# Mutating a nanobody against thioredoxin

A glutamate on one helix of thioredoxin stood out in this binding site: three side chains of the starting nanobody met it, through a salt bridge, a hydrogen bond and packing. All structures here were computed, and each effect came from comparing predicted interfaces, not from measurement.

Target sequence: MESAESFRETVASNDRVVVDYFADWCGPCEQQTPILEELAGTVDAPVLGVDTDEHNDLAAEAGVRSIPTVAVYHDGEEVERFVGVTGADEIRAALA

Starting nanobody: QVQLQESGGGLVQAGGSLRLSCAASGSTSNIYRMGWYRQAPGKEREFVATISRGGSANYADSVKGRFTISRDNAKNTVYLQMNSLKPEDTAVYYCAVRESTGGLLSYPFNYWGQGTQVTVSS

Predicted complex (target, then binder):
């Protein structure tokens, strides 16, 4: 996945997607990492990350105002978002 | 393709120290996050520490204050300094790497090492 267009296609073409919005300087974002690693190992949905400094366009399109933010999509549509470090059980529940 | 080579494991008495190293080779230009996981016999693999390209680190609660993760981006090498070791730290330690291309990435970690054994005797 190399571009904003490729990212948008991935979100649109999958039944369920999880997106993590982060930045390299963000300490709490690194706390989110092991949670998403566990989640990705247990769910059938793509789990993606967007560096908001590199892709301000994608962050703006999603209306992301603070990081970390985890957004959950069903069939290309955002159904839930979580601001702050978020546990795997909450994200998993949103994927149902 | 990224290849990972761990070293530095061994047998040590409780209270002692070890330093693990993991060198990445191959196509290393897109390495973003590096980390350490461990697996004790009969248990699931558990998170130990990660560090982003920019140096933001995170630790499991069980190792905070005793372990320090660091990295040398020029050598594509991640380190885990393990101090005040306890028998409970006995495990196979795995290095892991995640790539990022143009600020976009996918979970889970892309590449894993073969593991290095750490044994802490009482």
């Amino acid at each position: 996945m190399e571009s904003a267009e490729s990212f948008r296609e991935t979100v649109a073409s999958n039944d369920r997607v999880v997106v993590d919005y982060f930045a390299d300087w963000c300490g709490p974002c690194e706390q989110q990492t092991p949670i998403l690693e566990e989640l990705a190992g247990t769910v059938d949905a793509p789990v993606l990350g967007v560096d908001t400094d590199e892709h301000n366009d994608l962050a703006a399109e999603a209306g992301v105002r603070s990081i970390p933010t985890v957004a959950v999509y069903h069939d290309g549509e955002e159904v839930e978002r979580f601001v702050g470090v978020t546990g795997a059980d909450e994200i998993r529940a949103a994927l149902a | 393709q990224v290849q990972l080579q761990e070293s530095g494991g061994g047998l040590v008495q409780a209270g002692g120290s070890l330093r693990l190293s993991c060198a990445a080779s191959g196509s290393t230009s897109n390495i973003y996050r590096m980390g350490w996981y461990r697996q004790a016999p009969g248990k699931e693999r558990e998170f130990v520490a990660t560090i982003s390209r920019g140096g933001s680190a995170n630790y499991a609660d069980s190792v905070k204050g005793r372990f320090t993760i660091s990295r040398d981006n020029a050598k594509n090498t991640v380190y885990l300094q393990m101090n005040s070791l306890k028998p409970e730290d006995t495990a196979v330690y795995y290095c892991a790497v995640r790539e990022s291309t143009g600020g976009l990435l996918s979970y889970p970690f892309n590449y894993w090492g073969q593991g290095t054994q750490v044994t802490v005797s009482s």

Numbering runs sequentially along each chain rather than by an antibody scheme. The glutamate was target E30, met by binder R33, T50 and N58, while the binder's CDR3 loop lay along target strand residues V47 to D51. Each mutant was made from, and compared with, the best design so far, called the template.

## S56->R + L104->P

Binder S56, in CDR2, hydrogen-bonded to the backbone of target D24, and L104, in CDR3, nestled among target M1, S3, V50 and H55. Predicted affinity fell sharply. No reliable pose emerged. Proline may have cost packing and distorted the loop, but the two effects could not be separated.

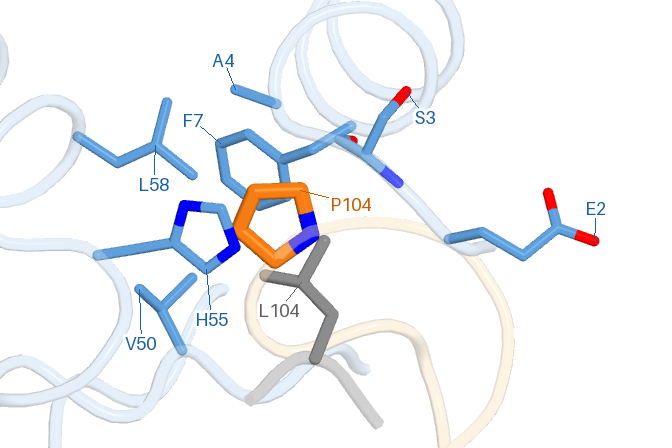
L104->P overlaid on the template's pose near target S3, V50 and H55, with the old side chain gray, the new one orange and target residues blue. Only one of the repeated predictions is pictured each time, with dashes for its possible hydrogen bonds; the description keeps to bonds found in a majority of the models.

## S106->G

In CDR3, S106 only grazed target M1, V47 and L48. The mutant badly underperformed in silico and had no dependable pose. Such faint contacts do not explain the loss; glycine perhaps made the loop too flexible.

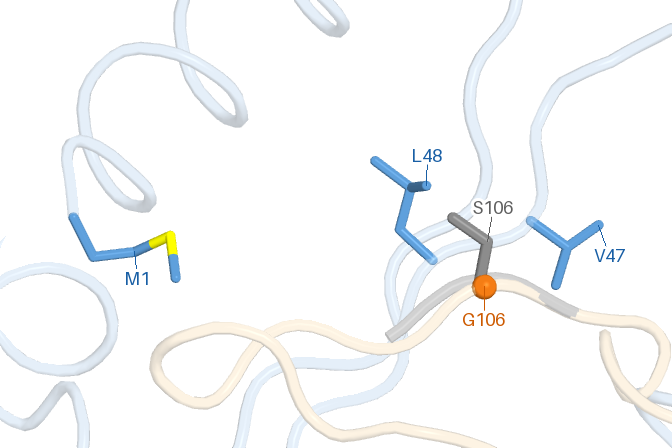
S106->G beside target M1, V47 and L48.

## G103->R + P108->A

Within CDR3, G103 shared a backbone hydrogen bond with target D51, and P108 rested on target A40. The pair was predicted to diminish binding greatly. The binder's placement became uncertain. Glycine and proline both shape loops, so either replacement could have been responsible.

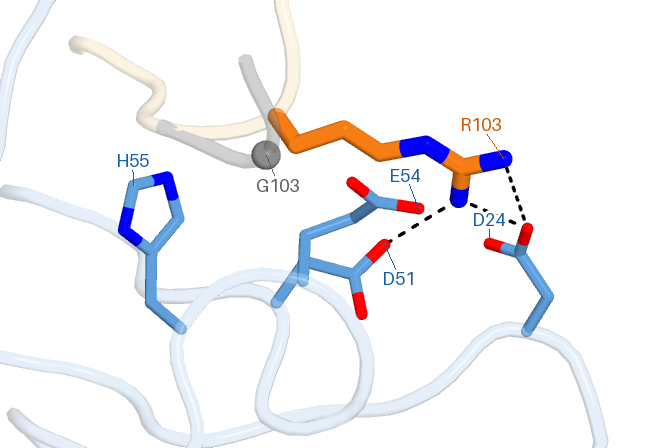
G103->R with target D24, D51, E54 and H55.

## T101->V + L104->A

CDR3 residue T101 touched target E2, while L104 contacted target M1, S3, V50 and H55. Predicted affinity fell steeply, with no trustworthy pose. Lost leucine packing would fit both mutants at position 104, although neither changed it alone.

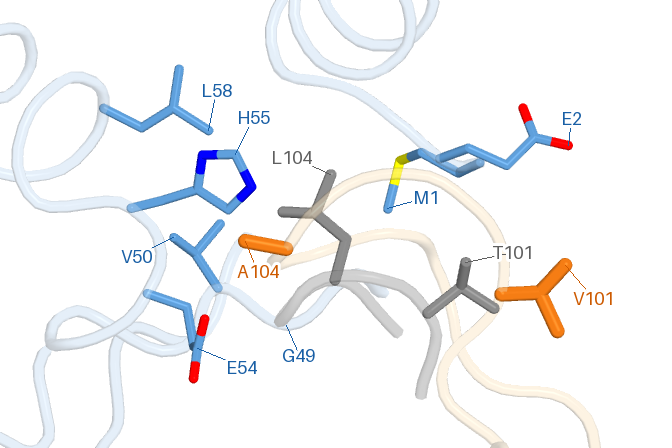
T101->V + L104->A overlaid on the template's pose near target M1, E2, V50 and H55.

## Y107->L

In CDR3, Y107 lay against target T33, L36, E37, V47 and L48, hydrogen-bonded to D20 and paired backbones with V47. Leucine underperformed by a wide margin in silico. The complex could not be placed with confidence, plausibly because leucine offered neither the broad ring nor its hydroxyl.

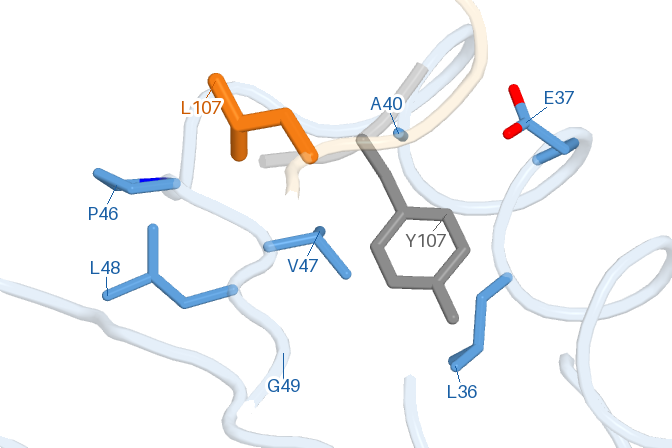
Y107->L overlaid on the template's pose near target L36, E37, V47 and L48.

## G103->K

This mutation changed only binder G103, the backbone partner of target D51. A large fall in predicted affinity followed, and no convincing pose remained. Although positive charge might suit this acidic area, the loop probably needed glycine's small size or backbone freedom.

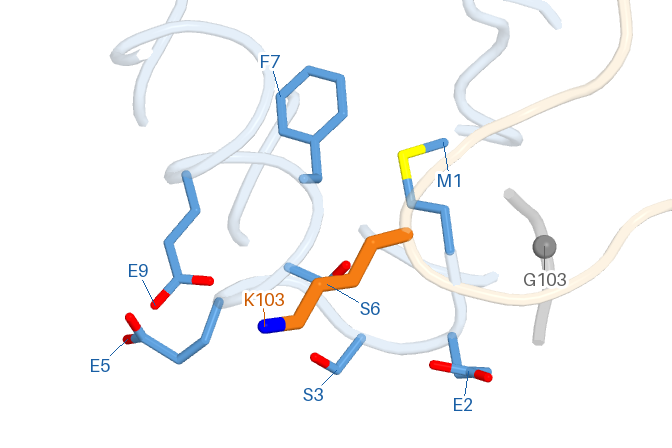
G103->K overlaid on the template's pose, with target M1, E2, S3 and F7.

## S52->N

In CDR2, S52 hydrogen-bonded to target D24. Asparagine was predicted to boost binding, and this mutant became the template. N52 bonded to both the target's D24 backbone and E30, and also packed against E30. Elsewhere, the backbone of binder G103 gained a bond to target E54. The longer amide likely helped by bridging two target residues.

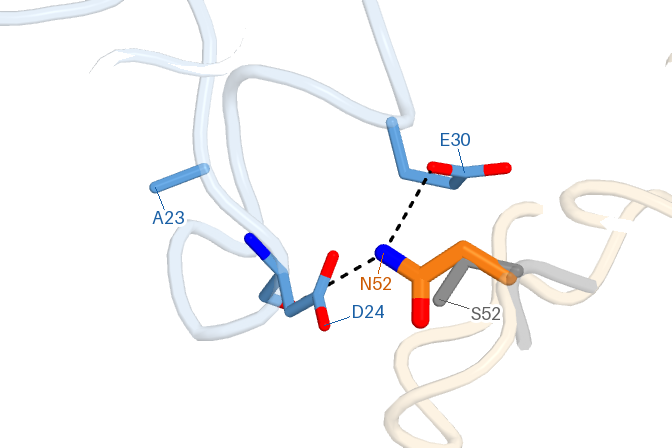
S52->N with target A23, D24 and E30.

## N58->A

CDR2 residue N58 leaned on target helix residues E30 and Q31. Predicted affinity rose, and the mutation was kept. Alanine retained both contacts, while binder Y32 stopped packing against target D24. The contacts offered no clear explanation, though a methyl group may have fitted without the cost of burying a polar amide.

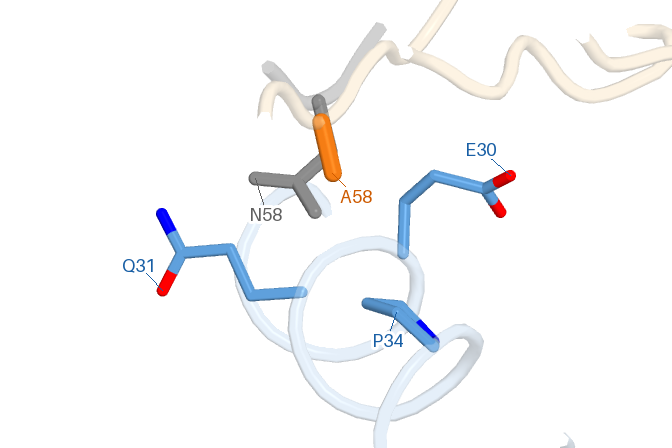
N58->A beside target E30, Q31 and P34.

## A57->M + G103->N

In CDR2, A57 brushed target E30, and the backbone of binder G103 now bonded to target D51 and E54. In silico, the mutant underperformed severely. Neither new residue held a stable target contact, and binder N52, G102 and L104 lost contacts with target D24, H55 and S3, respectively. Given the lysine result, losing glycine was the likelier cause.

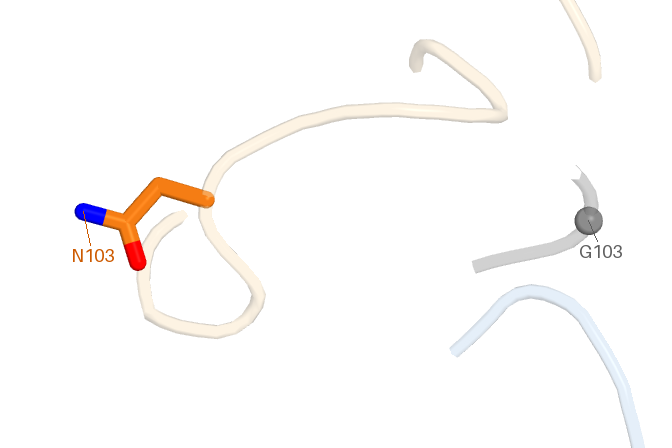
G103->N with the template overlaid on the new pose and no target residue near enough to draw.

## A58->Y

Binder A58 sat against target E30 and Q31. With tyrosine, predicted affinity fell. The ring kept those contacts and reached target P34, but presumably fitted less comfortably against the helix. More contact did not mean a better interface.

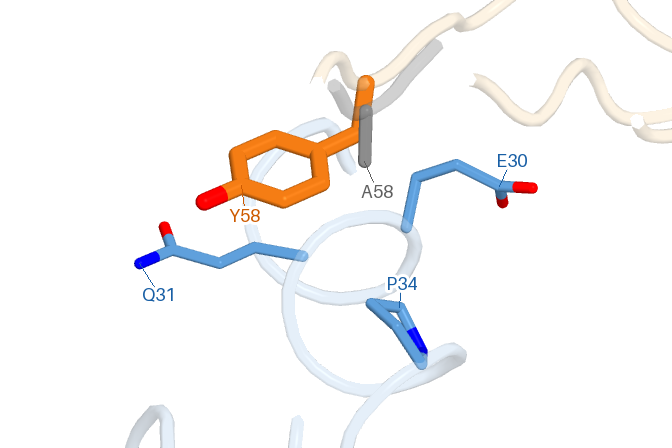
A58->Y with target E30, Q31 and P34.

## A58->L

Leucine next replaced the same alanine beside target E30 and Q31. It was predicted to diminish binding strongly. L58 also reached target P34, but binder R33 lost its packing against target E30, T50 its hydrogen bond to E30, and N52 its packing against target D24. Since the larger tyrosine did less harm, leucine's branched shape may have been what disturbed this network.

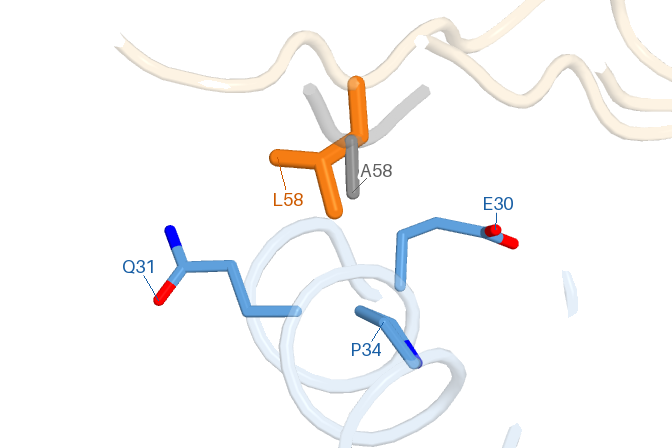
A58->L with target E30, Q31 and P34.

## S56->T + L105->F

Binder S56 bonded to the backbone of target D24, while L105, in CDR3, touched target F22 and G49 and paired backbones with G49. The mutant outperformed the template in silico and replaced it. Both new residues preserved these contacts, and binder R53 gained packing against target D24. Phenylalanine may have suited the aromatic F22, or threonine may have steadied CDR2; neither was tested alone.

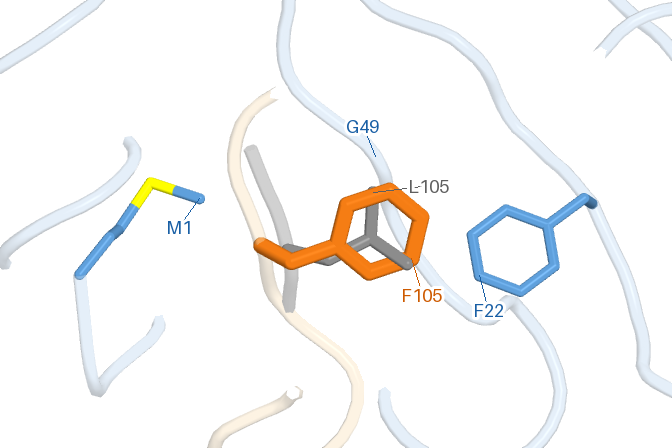
L105->F with target M1, F22 and G49.

## Y107->W

Binder Y107 still spanned the target's helix and strand and bonded to target D20. Predicted affinity fell a long way. Tryptophan kept the packing partners and the backbone bond to target V47 but lost the D20 bond, suggesting that a ring alone could not replace the hydroxyl.

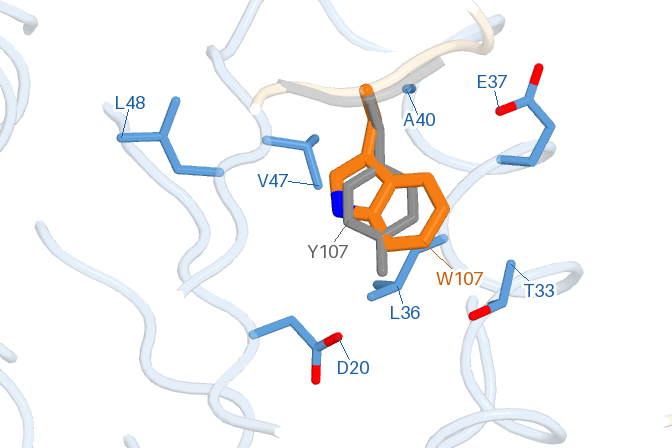
Y107->W among target D20, T33, L36, E37 and V47.

## S106->P

Binder S106 lightly touched target V47 and L48. Predicted affinity was essentially unchanged, so the template kept serine. Proline made the same faint contacts, and binder R53 lost its packing against target D24. Together with the glycine result, this suggested that the position tolerated rigidity better than flexibility.

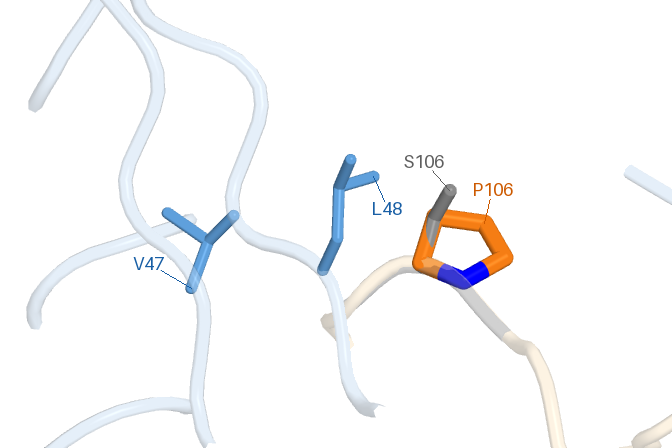
S106->P beside target V47 and L48.

## Y107->V

Valine replaced binder Y107, which contacted target D20, T33, L36, E37, V47 and L48. The mutation was predicted to diminish binding markedly. The backbone bond to target V47 survived, but the D20 bond and the packing against T33 and L48 disappeared. All three replacements here lacked the hydroxyl, a likely shared weakness.

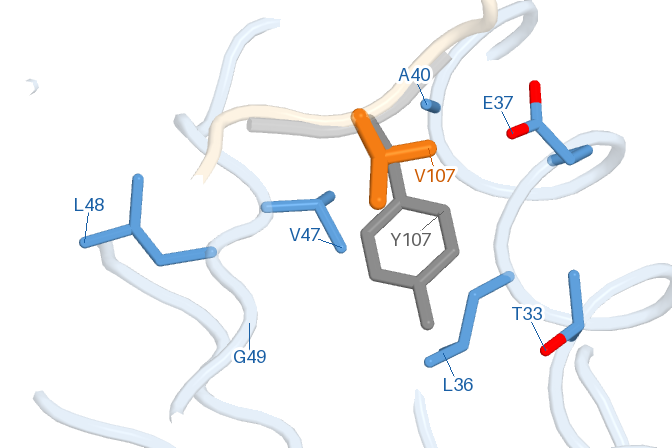
Y107->V among target T33, L36, E37, V47 and L48.

## G103->E

In this template, binder G103 retained its backbone bond to target D51. Glutamate underperformed heavily in silico. It found no lasting target contact, and binder R53, T101 and G102 lost contacts with target D24, E2 and H55, respectively. Charge repulsion may have contributed, but lysine was also harmful, pointing again to loop geometry.

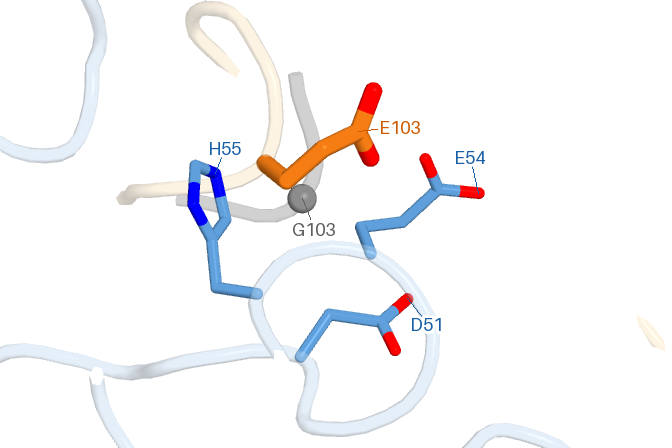
G103->E with target D51, E54 and H55.

## S52->N + S56->T + N58->A + L105->F

The best design carried these four mutations. It far outperformed the starting nanobody in silico, and its interface was predicted with confidence.

Final nanobody: QVQLQESGGGLVQAGGSLRLSCAASGSTSNIYRMGWYRQAPGKEREFVATINRGGTAAYADSVKGRFTISRDNAKNTVYLQMNSLKPEDTAVYYCAVRESTGGLFSYPFNYWGQGTQVTVSS

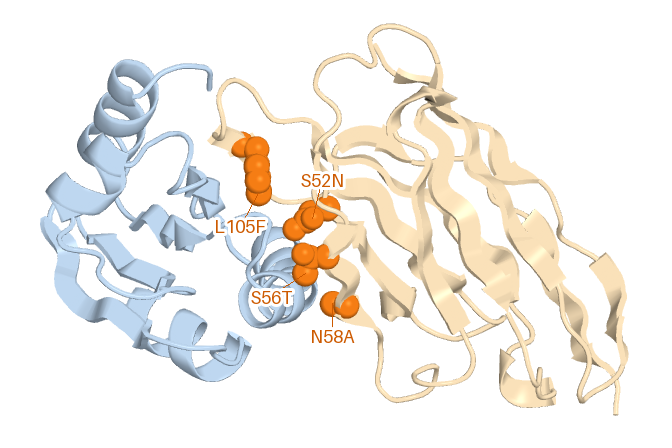
The whole final complex, with the target pale blue, the binder pale orange and the mutated side chains as orange spheres.

## What thioredoxin wanted from a binder

The predictions favored a CDR3 whose backbone paired with target V47, G49 and D51. On the binder, that went with glycine at 103, tyrosine at 107 to reach target D20 and, less certainly, large hydrophobic side chains at 104 and 105.

They also favored a polar network around the target's acidic residues. Binder R33 and T50 held target E30, asparagine at 52 bridged target D24 and E30, and binder R53 formed salt bridges with target D24, D51 and E54. Alanine suited position 58 best of the residues tried. The predictions argued against leucine or tyrosine at 58, glycine at 106, and replacing binder G103 or Y107.